User: The target is a DUF5681 domain-containing protein from Gammaproteobacteria, and the binder is a 93-residue minibinder.

Target sequence: MDPRIARAKTPQECESLAKNASDRNEPQLAKAAKKRAVELRALEHGAASDAEREALEAIYAVEEIATQRNGRKTKASRTWQSIARYGILETVERVVGRVKATDGYNELVASGLDEFTFETVVIRHPDLFKPETVERAKERIGARRT
Starting binder sequence: SRLGVTADDLRRFVAGEDEDEGYEILPRLMVALRRQRPGVLALLRRAGISTAEALEAGREVLASPDVASVDFDDPDDDMTAVEIFERQIAALQ

The predicted pose of the binder on its target:
């Protein structure tokens, strides 16, 4: 981890670092700082498990992409709605279980943030999800690589 | 263990002076309300915040457009984020 990223204590410090890195034409540092901001936002929840923390990271990653694309703060309101109603892991189950990949999944992959998809959470933690959901995640990830 | 929100977070959330903080705090509050409702009630009382004030602040944050609406379209989900938050707050009583 770059020492400048390691010193950032808040998501806002990471975002400032990312902006400064982009202004200085350091795109790898900017990307790493944005990933750290996502991680810190998930940590602020005090998630009950690694699977829940990783799912929160996926949500914050898609919000970052949407914010960047729209030029203003953007929330995954339907995802947070589902989390409030069903919980984090059931929301992951529901989203991955859809017949088609979501636009959020596709945007994360297109942006090089495929490590931050709900499908990746399912693959890392297969014991927590229905077998059909695990197979759906594997199929989506496999199709991307072919 | 931790609620994911502090009394100061909730004071800033209700004050509404920084929209970015509202966007950052609300998801943590909604998760905390689901996981540990009595802890959230105690925290609101410590912060001097009524449930009505918390509700109105959440409504203001949730009024923003959602350009990431493609996360999923769940046909069984007939409640809006505002309605879910309203139920979470009502359950504190």
């Amino acid at each position: 981890m770059d020492p400048r990223i390691a010193r950032a204590k808040t998501p806002q410090e990471c975002e400032s670092l990312a902006k400064n890195a982009s202004d200085r034409n350091e795109p790898q540092l900017a990307k790493a700082a944005k990933k750290r901001a996502v991680e810190l936002r998930a940590l602020e929840h005090g998630a009950a498990s690694d699977a829940e923390r990783e799912a929160l990271e996926a949500i914050y990653a898609v919000e970052e992409i949407a914010t960047q694309r729209n030029g203003r703060k953007t929330k995954a309101s339907r995802t947070w709605q589902s989390i409030a109603r069903y919980g984090i892991l059931e929301t992951v189950e529901r989203v991955v279980g859809r017949v088609k990949a979501t636009d959020g999944y596709n945007e994360l992959v297109a942006s090089g943030l495929d490590e931050f998809t709900f499908e990746t959470v399912v693959i890392r933690h297969p014991d927590l999800f229905k077998p059909e959901t695990v197979e759906r995640a594997k199929e989506r990830i496999g199709a991307r690589r072919t | 263990s931790r609620l994911g929100v502090t009394a100061d977070d909730l004071r800033r959330f209700v004050a509404g002076e920084d929209e970015d903080e509202g966007y950052e705090i609300l998801p943590r509050l909604m998760v905390a309300l689901r996981r540990q409702r009595p802890g959230v009630l105690a925290l609101l009382r410590r912060a001097g915040i009524s449930t009505a004030e918390a509700l109105e602040a959440g409504r203001e944050v949730l009024a923003s457009p959602d350009v990431a609406s493609v996360d999923f379209d769940d046909p069984d989900d007939d409640m809006t984020a505002v309605e879910i938050f309203e139920r979470q707050i009502a359950a504190l009583q």

Structures and outcomes alike are computed, not measured: each effect comes from comparing how a structure prediction model scores the interfaces. We are deciding which designs to keep, so should the R28H/D66F candidate bind the target worse than the template, which for now is the starting design?

Reply: Yes, much worse by prediction, so the template stays. R28, on binder helix 2, lies against target E44 and H45 and forms a salt bridge with E44. D66 is in a loop with no steady target contact. With both mutations, the model no longer places the binder confidently. Histidine is shorter than arginine and often uncharged, which may weaken the pairing with E44, but the two changes are not separated.

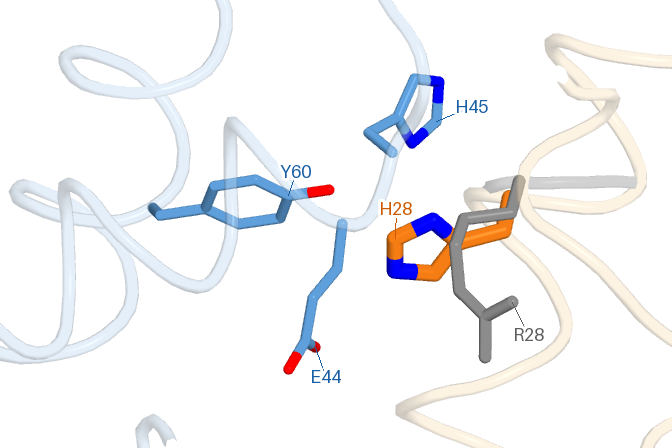
Close-up of R28H near target E44, H45 and Y60, with the old side chain in gray, the new one in orange and the target in blue. In every panel, a dashed line is a polar contact in that particular model; some don't hold up in repeat predictions, and the text doesn't count them.

User: Characterise the effect of L33I on binding to the target. L33 is also on helix 2.

Reply: Favourable: predicted binding improves by a large margin, and L33I joins the template. Neither L33 nor I33 has a steady target contact. The one recorded gain is elsewhere, where binder V70 now rests against target V62. That is a small hydrophobic contact, and the contacts alone don't explain so large an effect.

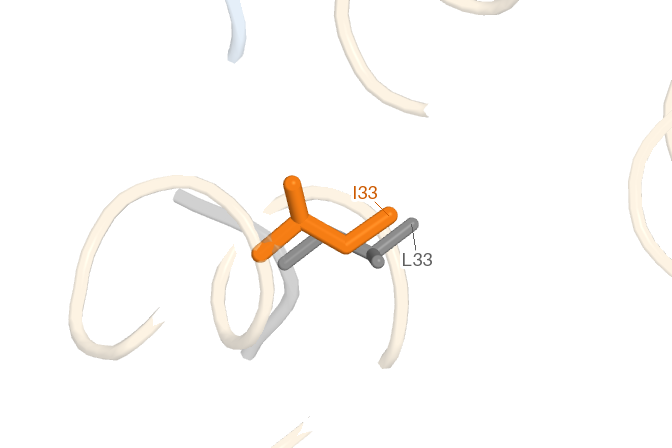
Close-up of L33I, with no target residue close enough to be drawn.

User: Following V31Q/T80H, how does the binder compare with the template?

Reply: It is predicted to bind far worse, so neither mutation is kept. V31, on helix 2, nestles against target H45 and W80, while T80, in a loop, only grazes target Q81. The variant has no reliable predicted placement. Glutamine puts a polar group where a small hydrophobic side chain met W80, a plausible cost, though T80H could share the blame.

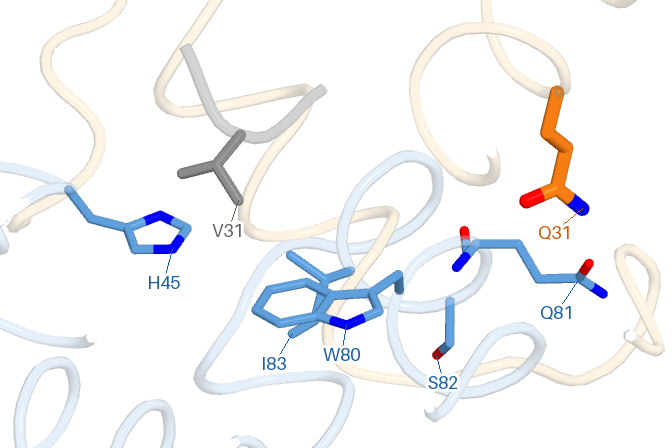
Close-up of V31Q, laid onto the earlier design's pose, near target H45, W80, Q81, S82 and I83.

User: Tell me plainly whether Y23I/P27F/V31R/D73S helps or harms the binder's binding.

Reply: Harms, and the predicted loss is large; the template is unchanged. Three of these positions line helix 2: Y23 touches target K73, P27 touches W80, and V31 touches H45 and W80. D73 is in a loop, at the edge of target R78, V95 and R98. Once all four change, the model can't settle on an interface. Arginine at 31 brings charge to a hydrophobic contact, and D73S removes a negative charge near two arginines. Either could contribute, but nothing here isolates them.

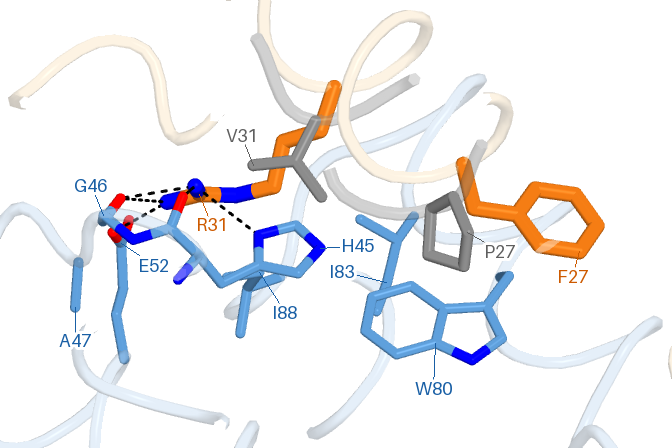
Close-up of V31R and P27F near target H45, G46, A47, E52, W80, I83 and I88.

User: Next is R2Q/M30W/R35M/D77Q. Should this candidate bind worse than the template?

Reply: Yes, far worse in the prediction, and nothing carries forward. R2 only skims target H45 and G46, and M30 sits on A84. The side chain of R35 hydrogen-bonds to the backbone of H45 and G46, and loop residue D77 forms a salt bridge with R85. The changed binder has no dependable modelled pose. Methionine can't make R35's hydrogen bonds and glutamine has no charge to offer R85, so two polar anchors are probably weakened together.

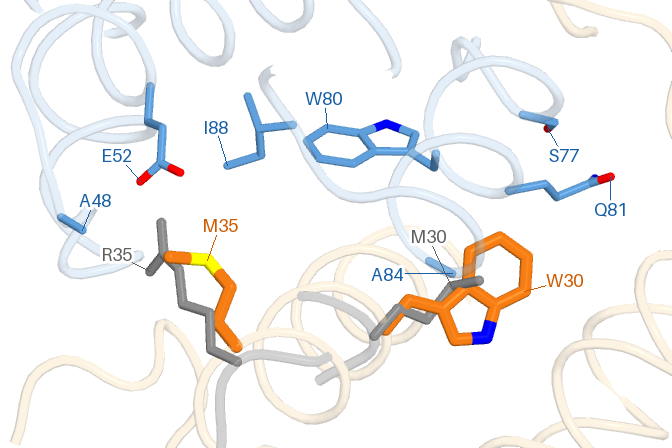
Close-up of R35M and M30W near target A48, E52, S77, W80, Q81, A84 and I88.

User: Characterise the effect of A68E, a single mutation in a binder loop.

Reply: Unfavourable: predicted binding suffers badly, and A68 stays. A68 rests against target T74 and shares a backbone-to-backbone hydrogen bond with K75. E68 keeps that hydrogen bond but loses the contact with T74. Farther away, Y23 comes off K73 and R28 loses its salt bridge with E44. The larger, charged side chain may disturb how the binder sits, since the losses reach well beyond position 68.

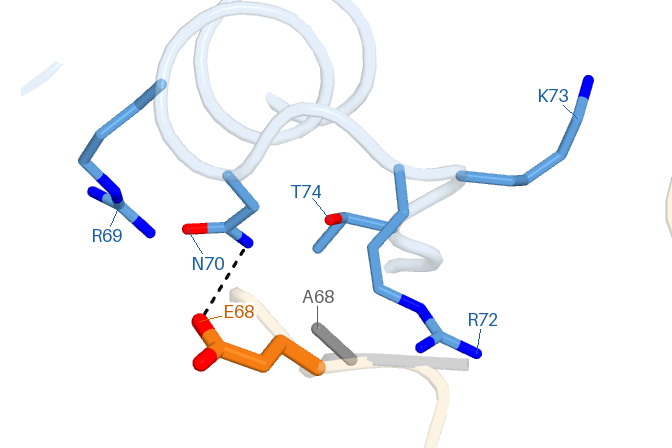
Close-up of A68E near target R69, N70, R72, K73 and T74.

User: Following Y23K/M79L, how does the binder compare with the template? Position 23 is on helix 2 and position 79 is in a loop.

Reply: It is predicted to bind better, and both mutations enter the template. Y23 touches target K73. K23 touches K73 and K75, and its side chain also hydrogen-bonds to the backbone of K73. L79 stays against R85, as M79 did. Nearby, E24 now packs on K73, and R34 gains a hydrogen bond to the backbone of A84. Lysine beside two lysines looks unpromising on charge alone, but the new hydrogen bond may compensate. The pair is tested together, so the credit is shared.

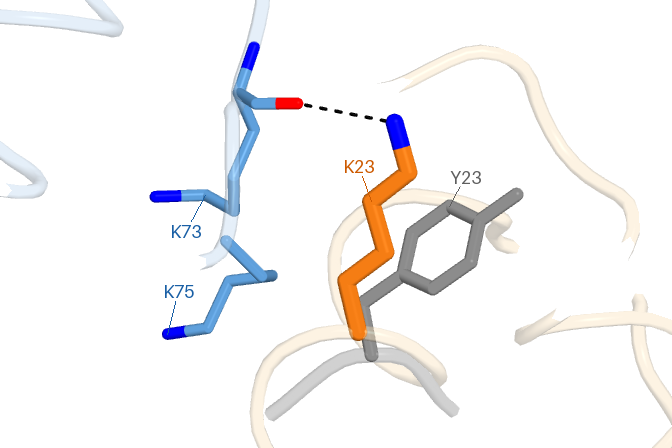
Close-up of Y23K near target K73 and K75.

User: Tell me plainly whether K23E helps or harms.

Reply: Harms, with a large predicted drop, so K23 remains. K23 contacts K73 and K75 and hydrogen-bonds to the backbone of K73. With E23, no confident interface is predicted. This is surprising, because a negative side chain should suit two target lysines. The contacts don't explain it, but as a single mutation it does show that matching charges on paper is not enough here.

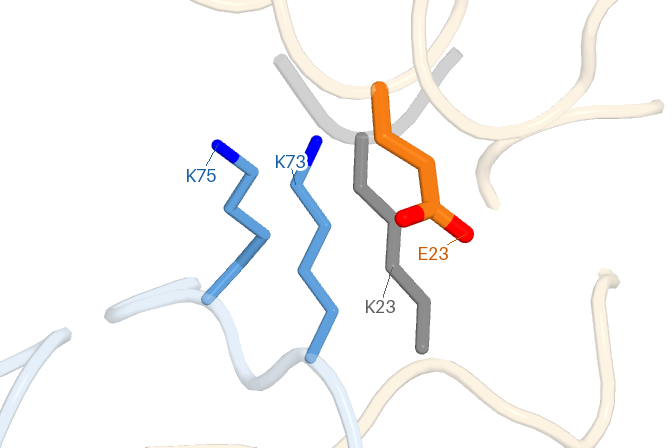
Close-up of K23E near target K73 and K75.

User: Should the L3F/D77Q candidate bind worse than the template?

Reply: Yes, much worse according to the model, and the template holds. L3, in a loop, has only slight contact with target H45, whereas D77 forms a salt bridge with R85. With both replaced, the predicted placement is unreliable. Glutamine is polar but uncharged, so losing the pairing with R85 is a likely factor. L3F changes too, so D77Q can't be blamed alone.

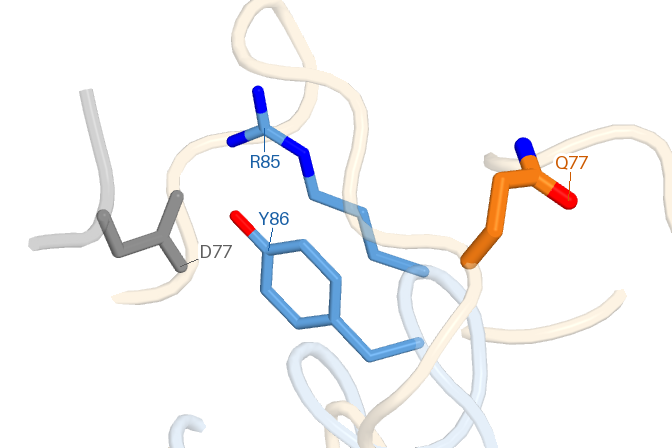
Close-up of D77Q, laid onto the earlier design's pose, near target R85 and Y86.

User: Characterise the effect of L3I/E24K on binding.

Reply: Unfavourable: the predicted loss is large, and neither mutation is kept. E24, on helix 2, forms salt bridges with target R41, K73 and K75, while L3 has little contact with H45. The model finds no convincing pose for the variant. K24 would set a positive charge among three positive residues, so repulsion is a reasonable suspect, with L3I a lesser possibility.

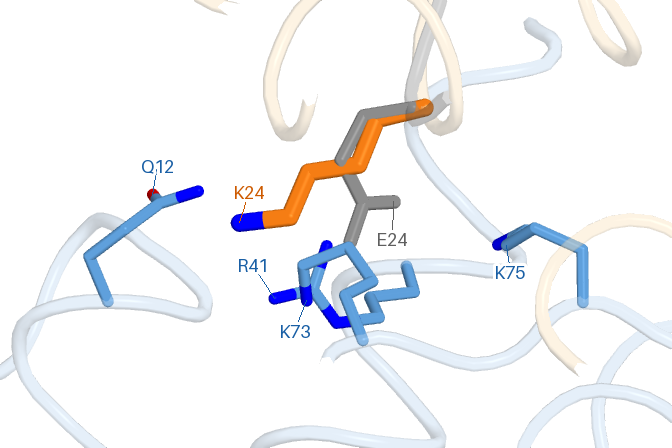
Close-up of E24K, laid onto the earlier design's pose, near target Q12, R41, K73 and K75.

User: Following D20E/E24S/V31Y/D71N, how does the binder compare with the template?

Reply: It is predicted to bind far worse, and the template is unchanged. On helix 2, D20 sits against target K73, E24 makes its three salt bridges, and V31 touches H45 and W80. D71, in a loop, lies near the like-charged D103. The combination gives no trustworthy modelled interface. Serine at 24 gives up the charge that pairs with R41, K73 and K75, which may matter, but four simultaneous changes leave the cause open.

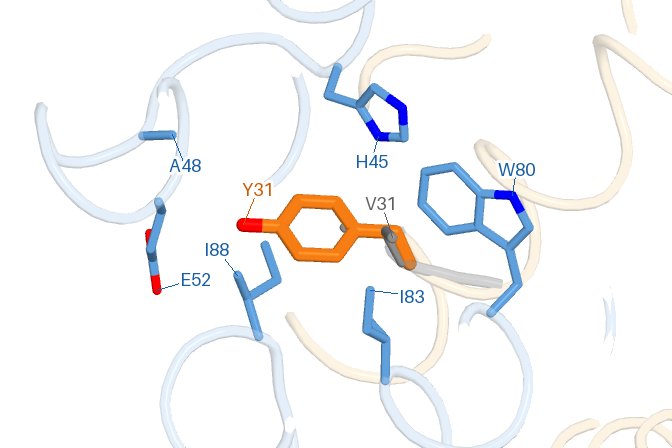
Close-up of V31Y, laid onto the earlier design's pose, near target H45, A48, E52, W80, I83 and I88.

User: Tell me plainly whether E24W/F72W helps or harms.

Reply: Harms, by a wide predicted margin; both original residues stay. E24 has its salt bridges on helix 2. F72, in a loop, packs among target V62, T79, V95 and F118, and its backbone hydrogen-bonds to T79. The double variant has no confident pose. Tryptophan is still aromatic but larger than phenylalanine, so it may crowd the pocket around F72. The loss of charge at 24 is another candidate cause.

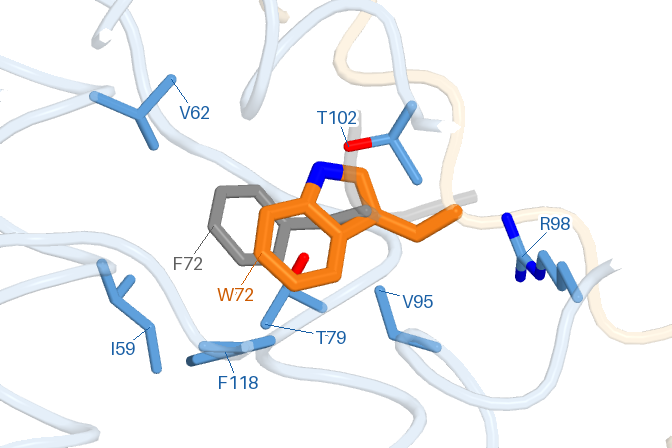
Close-up of F72W near target I59, V62, T79, V95, R98, T102 and F118.

User: Should E17D/M30Q/A68E/I84M bind worse than the template? Positions 17 and 68 are in loops, 30 is on helix 2 and 84 is on helix 5.

Reply: No, it should bind better by prediction, and all four mutations join the template. D17, like E17, has no steady target contact. Q30 keeps M30's contact with A84 but gives up W80. E68 just brushes N70. M84 retains I84's contacts with Q81 and R85 and adds A84. Elsewhere, D71 gains contact with A76 and a side-chain hydrogen bond to the backbone of S77. M84's longer hydrophobic side chain may help it reach A84, but no single change earns the credit. A68E fares badly alone in an earlier template, so its effect seems to depend on its surroundings.

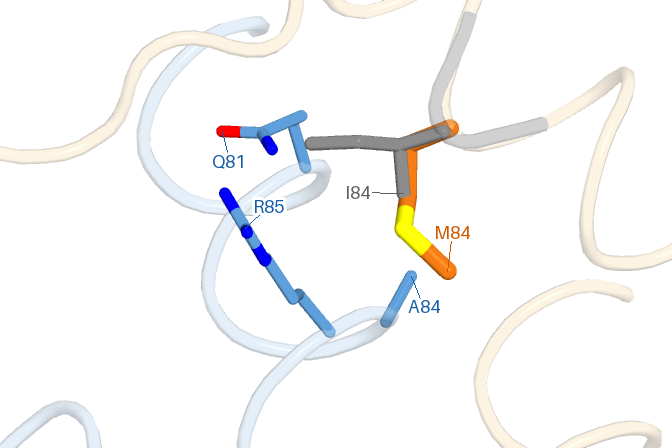
Close-up of I84M near target Q81, A84 and R85.

User: Characterise the effect of D20S/R34N/R35V/F72M on binding.

Reply: Unfavourable: binding is predicted to fall sharply, and the template stands. D20 touches target K73. R34 lies along A84, Y86 and G87, with side-chain hydrogen bonds to the backbone of R85 and Y86. R35 hydrogen-bonds to the backbone of H45 and A47, and F72 fills a pocket that includes I59, V62, L108 and F118. The model loses its confident placement. Valine can't make R35's hydrogen bonds, one likely cost among several that can't be told apart.

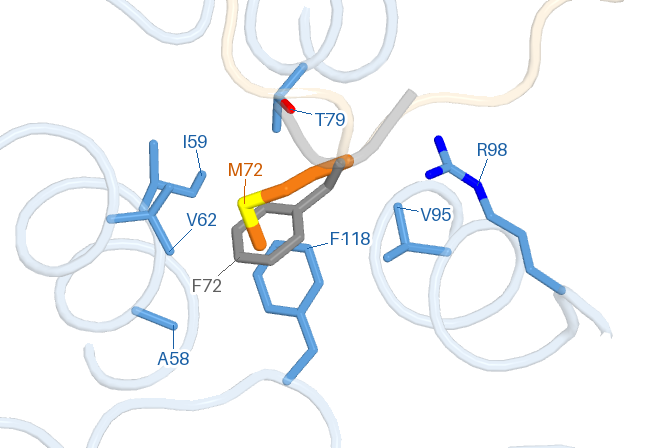
Close-up of F72M near target A58, I59, V62, T79, V95, R98 and F118.

User: Following E68V/M84V, how does the binder compare with the template?

Reply: It is predicted to bind comparably, so the template is kept. V68 contacts A66, T74 and A76, where E68 merely brushes N70. V84 still meets Q81, A84 and R85, as M84 does. The backbones of L79 and A81 also gain hydrogen bonds to Q81. These gains bring no predicted advantage, and the contacts don't say why. Together, at least, hydrophobic valines are tolerated at both positions.

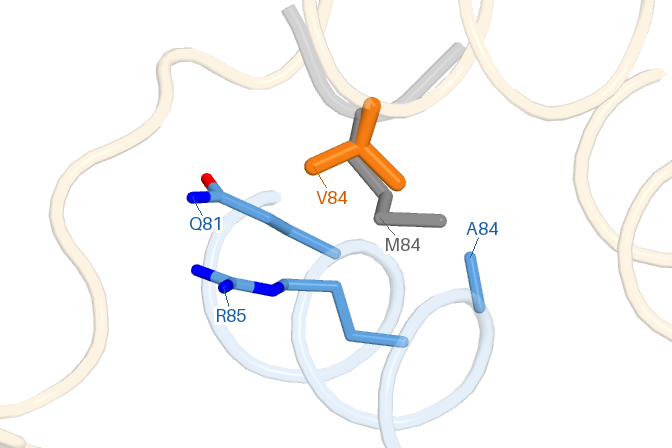
Close-up of M84V near target Q81, A84 and R85.

User: Tell me plainly whether R28N/R34Q, both on helix 2, helps or harms.

Reply: Harms, and heavily, in the prediction; both arginines stay. R28 pairs with target E44, and R34 reaches the backbone of R85 and Y86. Without them, no reliable pose emerges. Asparagine and glutamine are polar but shorter and uncharged, so the E44 salt bridge can't form and R34's reach is probably reduced. The pair doesn't show which loss weighs more.

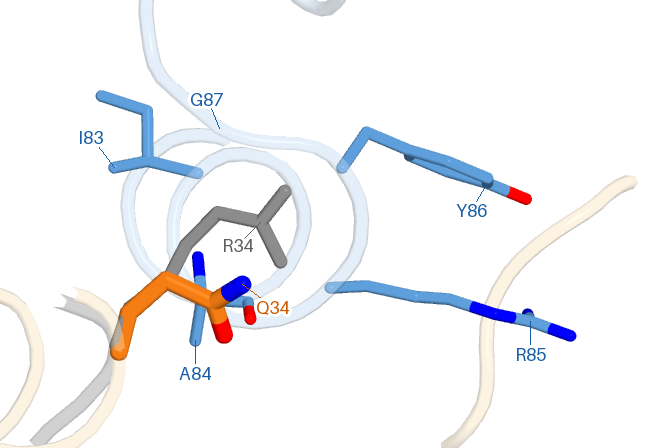
Close-up of R34Q, laid onto the earlier design's pose, near target I83, A84, R85, Y86 and G87.

User: Should the R34E candidate bind worse than the template?

Reply: Yes, far worse by prediction, so R34 is retained. This mutation stands alone. E34 still touches target G87, but the contacts with A84 and Y86 disappear, as do the hydrogen bonds to the backbone of R85 and Y86. V31 regains contact with W80, which evidently doesn't make up for it. The shorter, oppositely charged side chain seems unable to replace arginine's contacts.

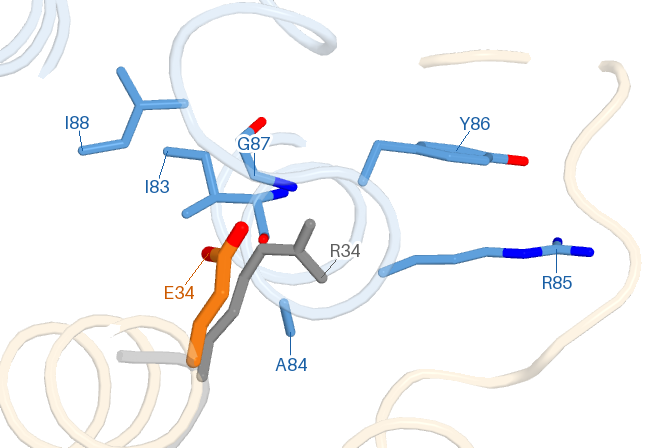
Close-up of R34E near target I83, A84, R85, Y86, G87 and I88.

User: Characterise the effect of E24Y on binding.

Reply: Neutral: predicted binding is essentially unaltered, and the template keeps E24. Y24 loses the salt bridges with target R41, K73 and K75 but still packs on R41 and K73, and adds Y60. It also removes a negative charge close to E63. The aromatic contact and that relief may offset the lost salt bridges.

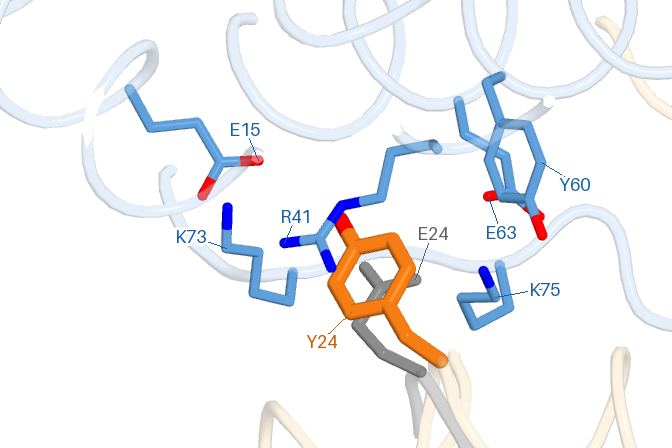
Close-up of E24Y near target E15, R41, Y60, E63, K73 and K75.

User: Which design is the overall best, then?

Reply: The template that includes E17D/M30Q/A68E/I84M, along with the earlier L33I and Y23K/M79L. It is predicted to bind far better than the starting design, with a confident modelled interface.

Best binder sequence: SRLGVTADDLRRFVAGDDEDEGKEILPRLQVAIRRQRPGVLALLRRAGISTAEALEAGREVLASPDVESVDFDDPDDDLTAVEMFERQIAALQ

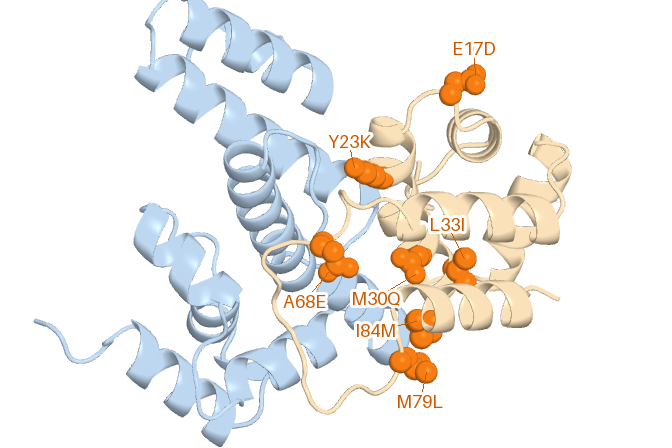
The whole final complex, with the target in pale blue, the binder in pale orange and the side chains that differ from the start as orange spheres.

User: What does this target want from a binder?

Reply: The predictions favor a helix 2 rich in polar anchors. R34 is the clearest: glutamate alone there is costly, and the combinations with asparagine or glutamine also fail. R28, facing E44, and R35, reaching the backbone of H45 and A47, look worth keeping, though their replacements are only tested in combinations. At 23, lysine is favored over glutamate, despite the target lysines nearby. At 24, glutamate or tyrosine serves; lysine is best avoided among R41, K73 and K75, though that evidence comes from a pair.

Between these anchors, V31 suits a small hydrophobic side chain beside H45; glutamine, arginine and tyrosine all appear in failed combinations. In the loop, the predictions favor keeping F72 in its largely hydrophobic pocket and an acid at D77 facing R85, again with the evidence shared among mutations. Position 84 accepts isoleucine, methionine or valine against Q81 and R85. Position 68 depends on context, so retest it as the design changes. L33I is a reminder that a residue without target contact can still matter greatly in the prediction.